# Reading a minibinder's interface with the RsbRD N-terminal domain

A leucine on the target sits where two helices of the starting binder meet it, within reach of both. That target is the RsbT co-antagonist protein RsbRD N-terminal domain-containing protein from Pyrinomonas, and the design is an 89-residue minibinder. Nothing here is measured: structures and binding effects alike are computed predictions.

Target sequence: MSASSALKIMCEGLRSNVDAITLSWVQRVKHSKRIESDERLTLSQLIDNIPEMIEEICELLTQDEGFDFEKLRAASKHGFMRSVEGYALNELLLELEILRDCVFSFIADYIADKRIAGHEAVRALRQINRYFSDDVLFVVEYYLRHGGLRPRSE

Starting binder: MTEQERLAESLQRHKRIFGLQVAQLRERARRGEPITPEIERAIREHEAEIRDFEEAFAAARGRPMSPEELEEVRRLIEEVFRRFLRLIP

Predicted complex (target, then binder):
Amino acid sequence: MSASSALKIMCEGLRSNVDAITLSWVQRVKHSKRIESDERLTLSQLIDNIPEMIEEICELLTQDEGFDFEKLRAASKHGFMRSVEGYALNELLLELEILRDCVFSFIADYIADKRIAGHEAVRALRQINRYFSDDVLFVVEYYLRHGGLRPRSE
Amino acid sequence: MTEQERLAESLQRHKRIFGLQVAQLRERARRGEPITPEIERAIREHEAEIRDFEEAFAAARGRPMSPEELEEVRRLIEEVFRRFLRLIP
């Protein structure tokens, strides 16, 4: 069984527009007054795994069988690298919220442009939202388990 | 993929993102938000810097860069990107 044609169309849209989505995200992160840790990063460090996370969403959308969320390599790597780079938990969560918003804004416009049926649109949006929800859960659990990178008494 | 190839791909992604940002600025100019002379200079200078890096990678296809050369190129690329980000809000 293959993914529906609507899901394939949305995946093609995401893949063809990875750079535009990444630019929108960078602009919003740079303008946020609630994220400050990004000022210490090079551009390469800042966008590190963002394009790969967008590709990972595409993989999720096109799978006909259950996706193993524990195999979210790009999302997990992003969270780990931000922790090493000294992001506070709230800053990392805000970065992820901004990315979700950028992806959703793109997809909402794309659904309208391609006239994707409502049932398929809702299904795709729910899967994309689940991706970000699982990423947030991973990040929160990671910070709770390891205390981030704060120096604490041993 | 080699470290040189990864760096060249990173440069090409930056070039595409920079091109999209310039397109946004020019669209705003068509709508009545002109690009200042300072920003125009920054765009031209950044374009020239990207071309210089592209020429360096093209030359390196015949003679791969040493690890020391790659680190210097990486440092220069990152400084160029950082300067551009500070100039464009």

The leucine is target Leu43, met by His14 on binder helix 1 and by Phe81 and Leu85 on helix 3. Helix 1 also lies along target Asp19, Ala20, Leu23 and Gln27. Each candidate is built from, and compared with, the best design so far, called the working design.

## Around target Thr42 and Leu43

Problem: How is predicted binding affected by His14→Asp, in helix 1?

Solution: Very negatively. Histidine rests against target Leu43, whereas the aspartate variant has no reliable bound arrangement. A short, charged side chain is probably a poor neighbour for leucine.

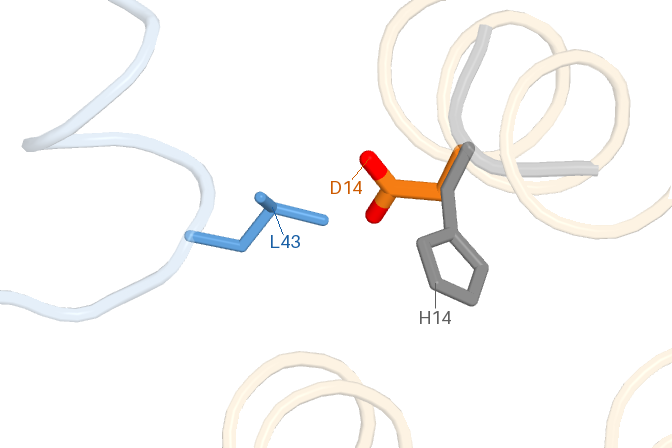
His14→Asp laid onto the earlier pose near target Leu43, with the old side chain gray, the new one orange and the target blue. Dashes in these pictures mark polar contacts in a single prediction; only those that persist from model to model count as bonds in the text.

Problem: Could you tell me whether Glu78→Lys, in helix 3, loses or gains predicted affinity?

Solution: It gains, and becomes the working design. Glutamate lies against target Thr42, while lysine only grazes Arg40 and Leu41. Elsewhere, binder Arg13 gains contact with target Ile47 and a salt bridge to Asp48, binder Arg82 hydrogen-bonds to the backbone of target Glu39, and binder Leu85 leaves Leu43. The benefit may come from this wider adjustment.

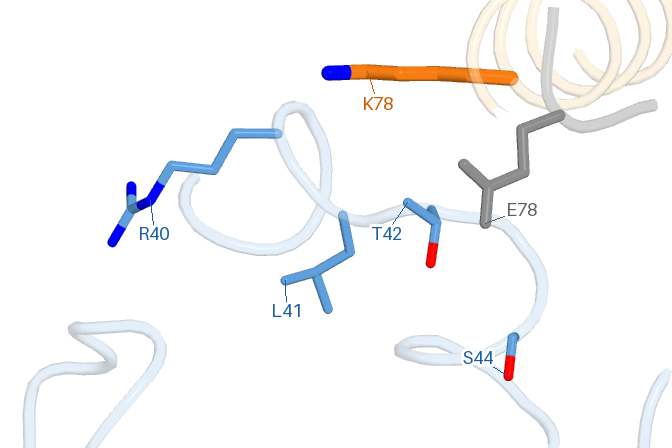
Glu78→Lys with target Arg40, Leu41, Thr42 and Ser44.

## Along the target helix from Asp19 to His31

Problem: Is modelled binding lower or higher after Leu20→Phe in helix 1 and Arg82→Glu in helix 3?

Solution: Much lower. Binder Leu20 fits against target Asp19 and Ala20, and Arg82 bonds to the Glu39 backbone; the candidate cannot be placed with confidence. A ring may crowd the helix, and glutamate cannot donate arginine's hydrogen bond, so either could be responsible.

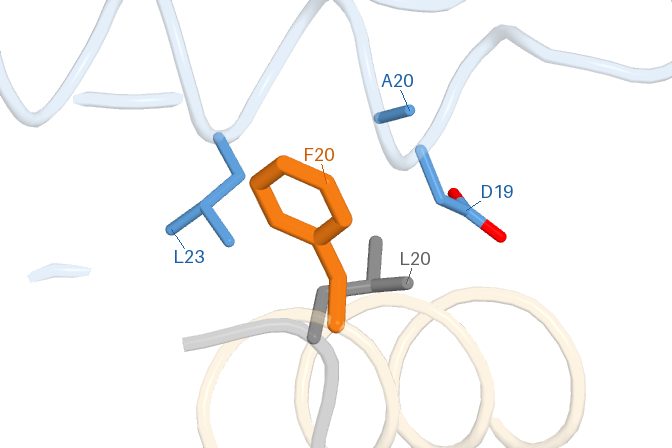
Leu20→Phe with target Asp19, Ala20 and Leu23.

Problem: How do Arg13→Ser and Leu20→Tyr in helix 1, with Ile88→Phe in helix 3, affect predicted binding?

Solution: Very negatively. In the working design, Arg13 meets target Ile47 and Asp48, Leu20 covers Asp19 and Ala20, and Ile88 rests on Gln27 and Lys30. No dependable complex emerges afterwards. Serine cannot keep the salt bridge and both rings add bulk, but these effects cannot be separated.

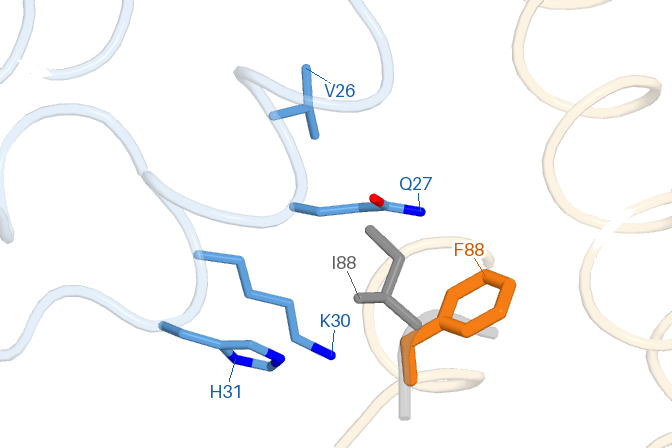
Ile88→Phe laid onto the earlier pose, with target Val26, Gln27, Lys30 and His31.

Problem: Does a candidate with Ile17→Pro and Leu20→Tyr in helix 1, plus Arg86→Asn in helix 3, lose or gain computed affinity?

Solution: It loses heavily, and its placement is uncertain. Binder Ile17 normally nestles among target Asp19, Thr22 and Leu23, a turn from Leu20, while Arg86 has no regular partner. Proline could distort the helix, though the other substitutions remain suspects.

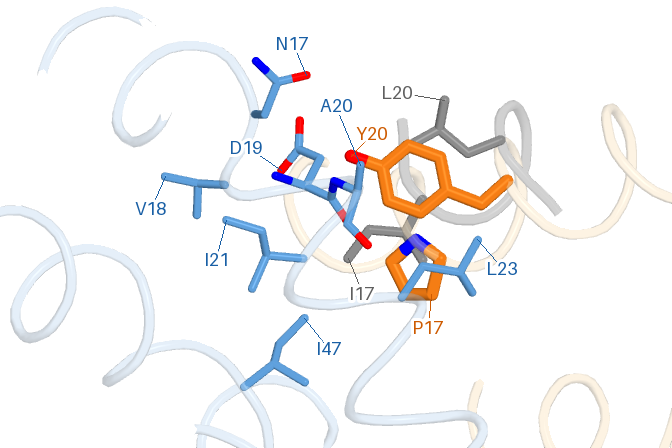
Ile17→Pro and Leu20→Tyr laid onto the earlier pose, with target residues including Asp19, Ala20 and Leu23.

Problem: Is predicted binding lower or higher after Ile88→Tyr alone?

Solution: Far lower. Isoleucine lies against target Gln27 and Lys30, with a backbone hydrogen bond to Lys30; tyrosine yields no trustworthy arrangement. The carbon stretches of those polar side chains seem to suit a compact hydrophobic partner better than a large ring.

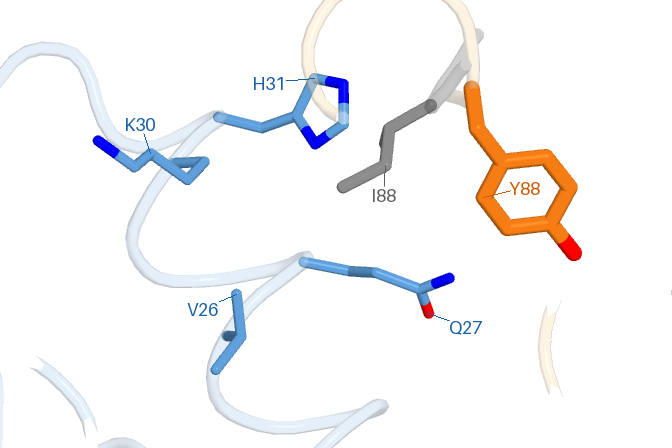
Ile88→Tyr with target Val26, Gln27, Lys30 and His31.

Problem: What do Gln21→Glu in helix 1 and Asp52→Arg in helix 2 do to modelled binding?

Solution: They weaken it greatly, leaving the pose unresolved. Binder Gln21 touches target Leu23 and hydrogen-bonds to Gln27. Glutamate keeps the shape but trades a hydrogen-bond donor for a charge, which may be costly beside leucine. Asp52 has no lasting target contact, yet its charge reversal could also matter.

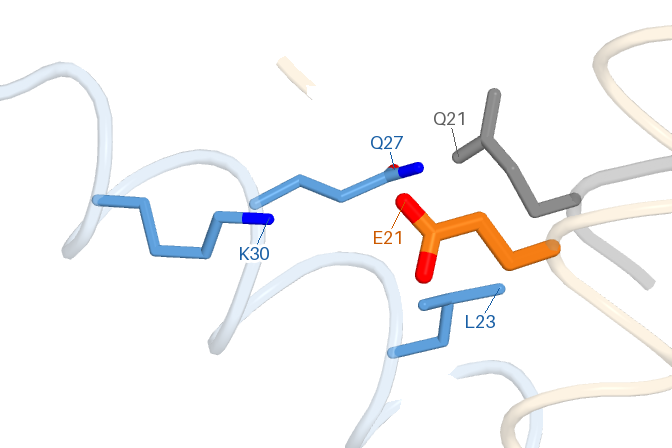
Gln21→Glu with target Leu23, Gln27 and Lys30.

Problem: Would you expect Ile17→Phe, Arg82→Lys and Ile88→Trp together to lose or gain affinity?

Solution: The prediction is a large loss. The isoleucines sit against the target helix, around Leu23 and Lys30 respectively, and Arg82 reaches the backbone of target Glu39. The candidate finds no convincing fit, perhaps because the rings are too bulky, although the shorter lysine may contribute.

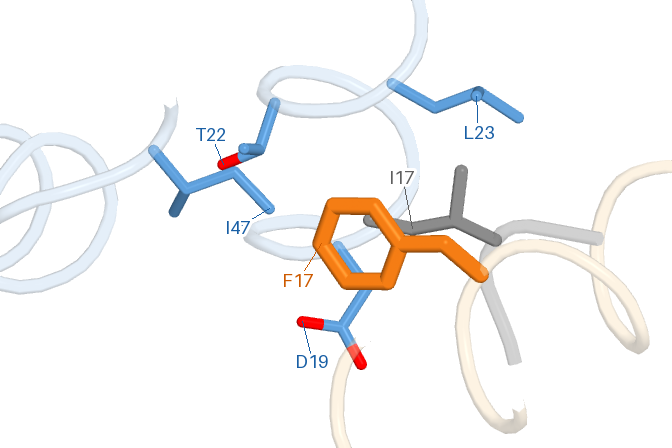
Ile17→Phe with target Asp19, Thr22, Leu23 and Ile47.

## The end of binder helix 3

Problem: Is computed binding lower or higher after Arg86→Asp?

Solution: Much lower, with no reliable pose. Arg86 has no persistent target partner, so contacts do not explain this. Aspartate favors helices less than arginine does and reverses the charge, which might unsettle the segment carrying binder Leu85 and Ile88.

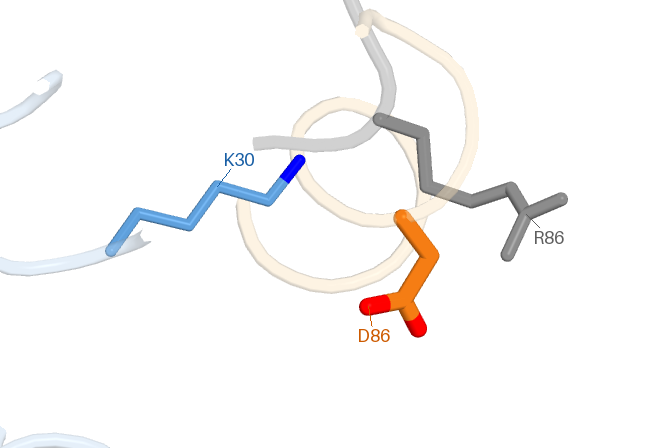
Arg86→Asp laid onto the earlier pose, with target Lys30.

Problem: How is predicted binding affected by Leu85→Met with Ile88→Val?

Solution: Very negatively. Both original residues lean on target Lys30 and make backbone hydrogen bonds to it; with their replacements, the binding mode is uncertain. Methionine is more flexible and valine smaller, but both are hydrophobic, suggesting that shape matters at one or both positions.

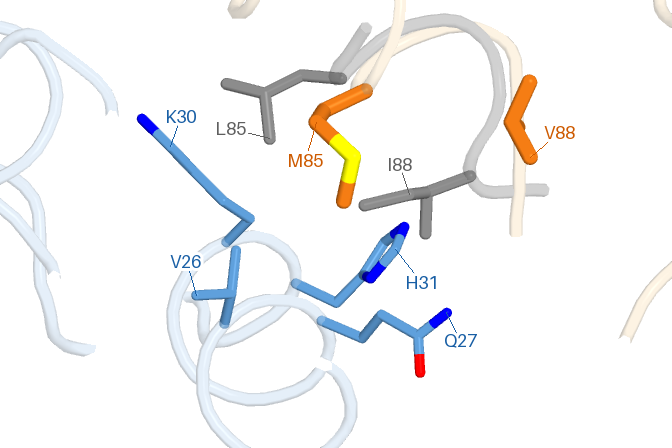
Leu85→Met and Ile88→Val with target Val26, Gln27, Lys30 and His31.

Problem: Can you tell me whether Ile88→Asn loses or gains modelled affinity?

Solution: It loses a great deal. Asparagine offers a polar amide where isoleucine presents hydrocarbon to target Gln27 and Lys30, and no credible complex results. Together with the tyrosine result, this suggests a need for both hydrophobicity and fit.

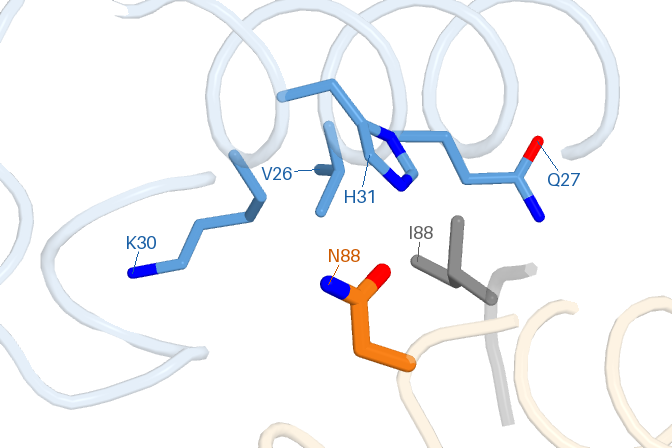
Ile88→Asn with target Val26, Gln27, Lys30 and His31.

## The contact helices and helix 2 behind them

Problem: Is predicted binding lower or higher after His46→Met and Phe53→Leu, both in helix 2?

Solution: Much higher, and both join Lys78 in the working design. Neither position consistently touches the target, before or after. However, binder His14 gains contact and a hydrogen bond with target Ser44, while binder Arg13 and Arg82 lose their links to target Asp48 and Glu39. Altered packing within the binder may reposition its contact helices, but neither substitution can be credited alone.

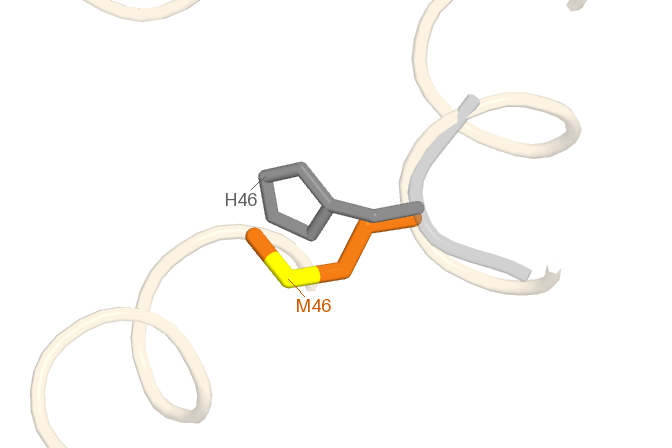
His46→Met with the old binder laid onto the new pose and no target residue near enough to draw.

Problem: How does computed binding respond to Ile17→Tyr and Leu20→Tyr in helix 1, with Ile77→Thr in helix 3?

Solution: It falls steeply, and no pose is dependable. Binder Ile17 and Leu20 cover the target patch from Asp19 to Leu23, while Ile77 just brushes Ser44. Crowding by tyrosines is plausible, though neither is tested alone.

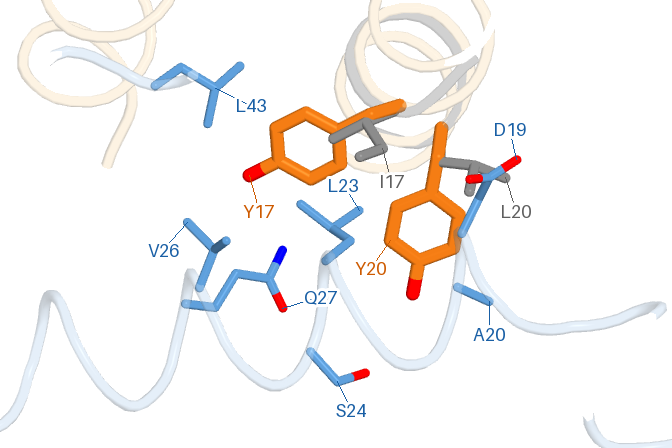
Ile17→Tyr and Leu20→Tyr laid onto the earlier pose, with target residues including Asp19, Ala20, Leu23 and Gln27.

Problem: Is predicted affinity lost or gained with Ala48→Gly in helix 2, Ile77→Ser in helix 3 and Pro89→Glu at the tail?

Solution: It is gained, and all three enter the working design. Proline makes a backbone hydrogen bond to target His31; glutamate instead lies against Lys30 and forms a salt bridge with it. Position 48 stays off the interface, and Ser77 gives up isoleucine's faint contact with target Ser44. Binder His14 loses its hydrogen bond to Ser44, and Phe84 leaves target Leu23. The new charge pair is an appealing explanation, but it is not isolated.

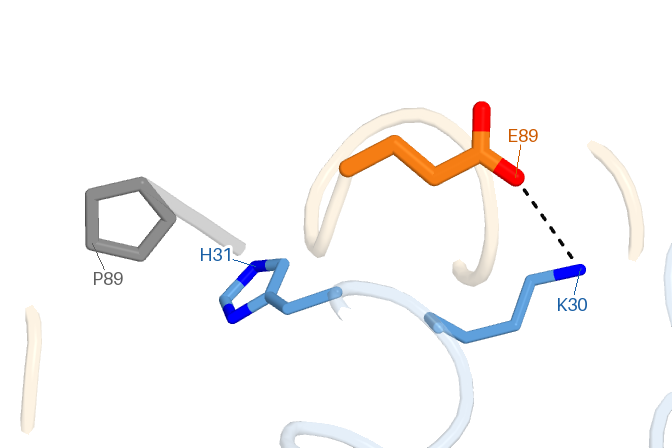
Pro89→Glu with target Lys30 and His31, the old binder laid onto the new pose.

## Facing target Leu43 and Ser44

Problem: Is modelled binding lower or higher after His14→Phe and Gln21→Leu?

Solution: Lower. Phe14 keeps target Leu43 but loses Ser44, and Leu21 keeps target Leu23 but cannot hydrogen-bond to Gln27. Binder Phe84 also leaves Leu43. New links from binder Ser10 to target Asp48, and from Arg13 to Ile47 and Asp48, apparently fail to compensate.

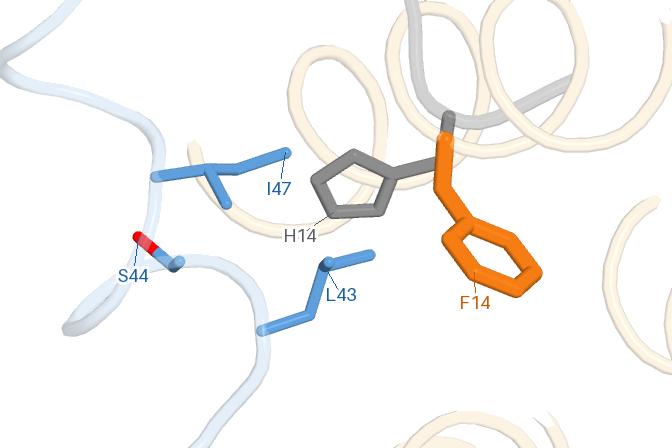
His14→Phe with target Leu43, Ser44 and Ile47.

Problem: How is predicted binding affected by His14→Ile?

Solution: Very negatively. Isoleucine retains target Leu43 but not Ser44. Binder Arg13, Phe81 and Ile88 gain contacts with target Asp19, Thr42 and Val26, respectively, so added contacts need not improve a design. A branched, nonpolar side chain seems ill suited here.

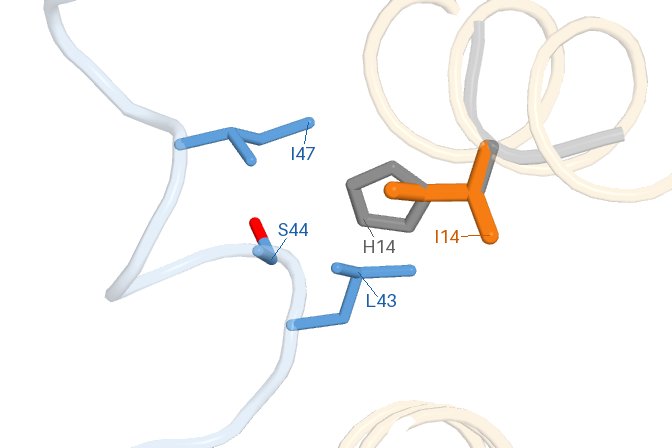
His14→Ile with target Leu43, Ser44 and Ile47.

Problem: Could you say whether His14→Met loses or gains computed affinity?

Solution: It loses. Methionine also holds target Leu43 without Ser44. Binder Arg13 picks up target Ile47 and Asp48, and Phe81 picks up Thr42, but binder Lys78, Phe84 and Ile88 lose their packing against Thr42, Leu43 and Lys30, respectively. Histidine's polar ring may suit the adjacent leucine and serine better than any replacement tried.

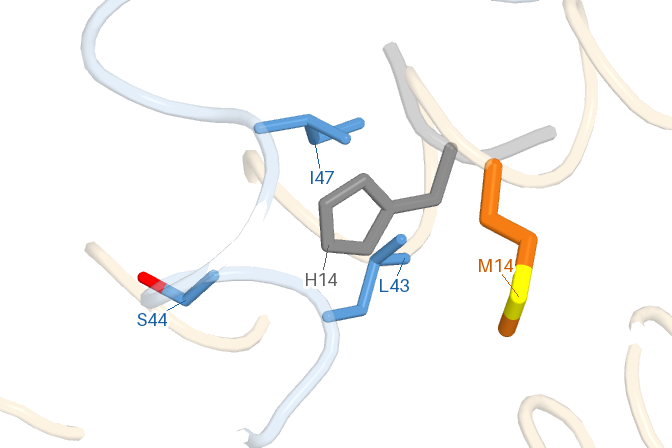
His14→Met with target Leu43, Ser44 and Ile47.

## The whole interface

The best design carries His46→Met, Ala48→Gly, Phe53→Leu, Ile77→Ser, Glu78→Lys and Pro89→Glu. It is predicted to bind far better than the starting design, with a confidently modelled interface.

Final binder: MTEQERLAESLQRHKRIFGLQVAQLRERARRGEPITPEIERAIREMEGEIRDLEEAFAAARGRPMSPEELEEVRRLSKEVFRRFLRLIE

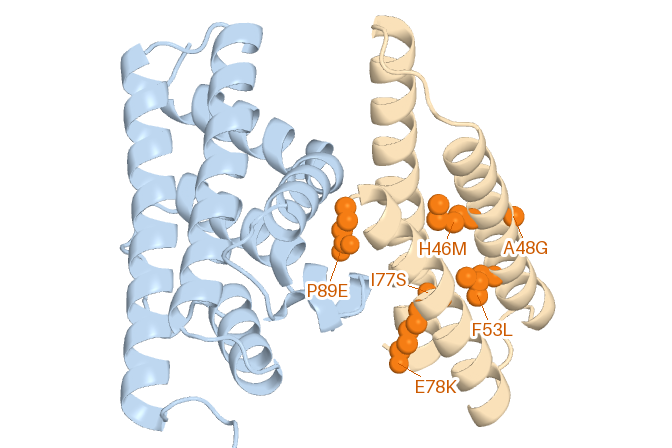
The final complex, with the target pale blue, the binder pale orange and side chains that differ from the start as orange spheres.

On binder helix 1, the predictions favor histidine at 14 against target Leu43 and Ser44. Less directly, they support aliphatic Ile17 and Leu20 along the target's Asp19 to Leu23 patch, and an amide at 21 for Gln27. Binder Gln24 also bonds to Gln27, while Arg13 and Arg16 pair with target Glu52 and Asp19.

On helix 3, hydrophobic Phe81, Phe84 and Leu85 gather around target Leu43. The predictions favor lysine over glutamate at 78, and isoleucine at 88 against target Gln27 and Lys30. Glu89, which pairs with Lys30, is favored as part of a group, as are Met46 and Leu53 away from the interface.

They argue against aspartate or the tested hydrophobic residues at 14, tyrosine or asparagine at 88, and aspartate at 86. On evidence from combined substitutions only, they also discourage aromatic rings at 17 and 20, and proline at 17.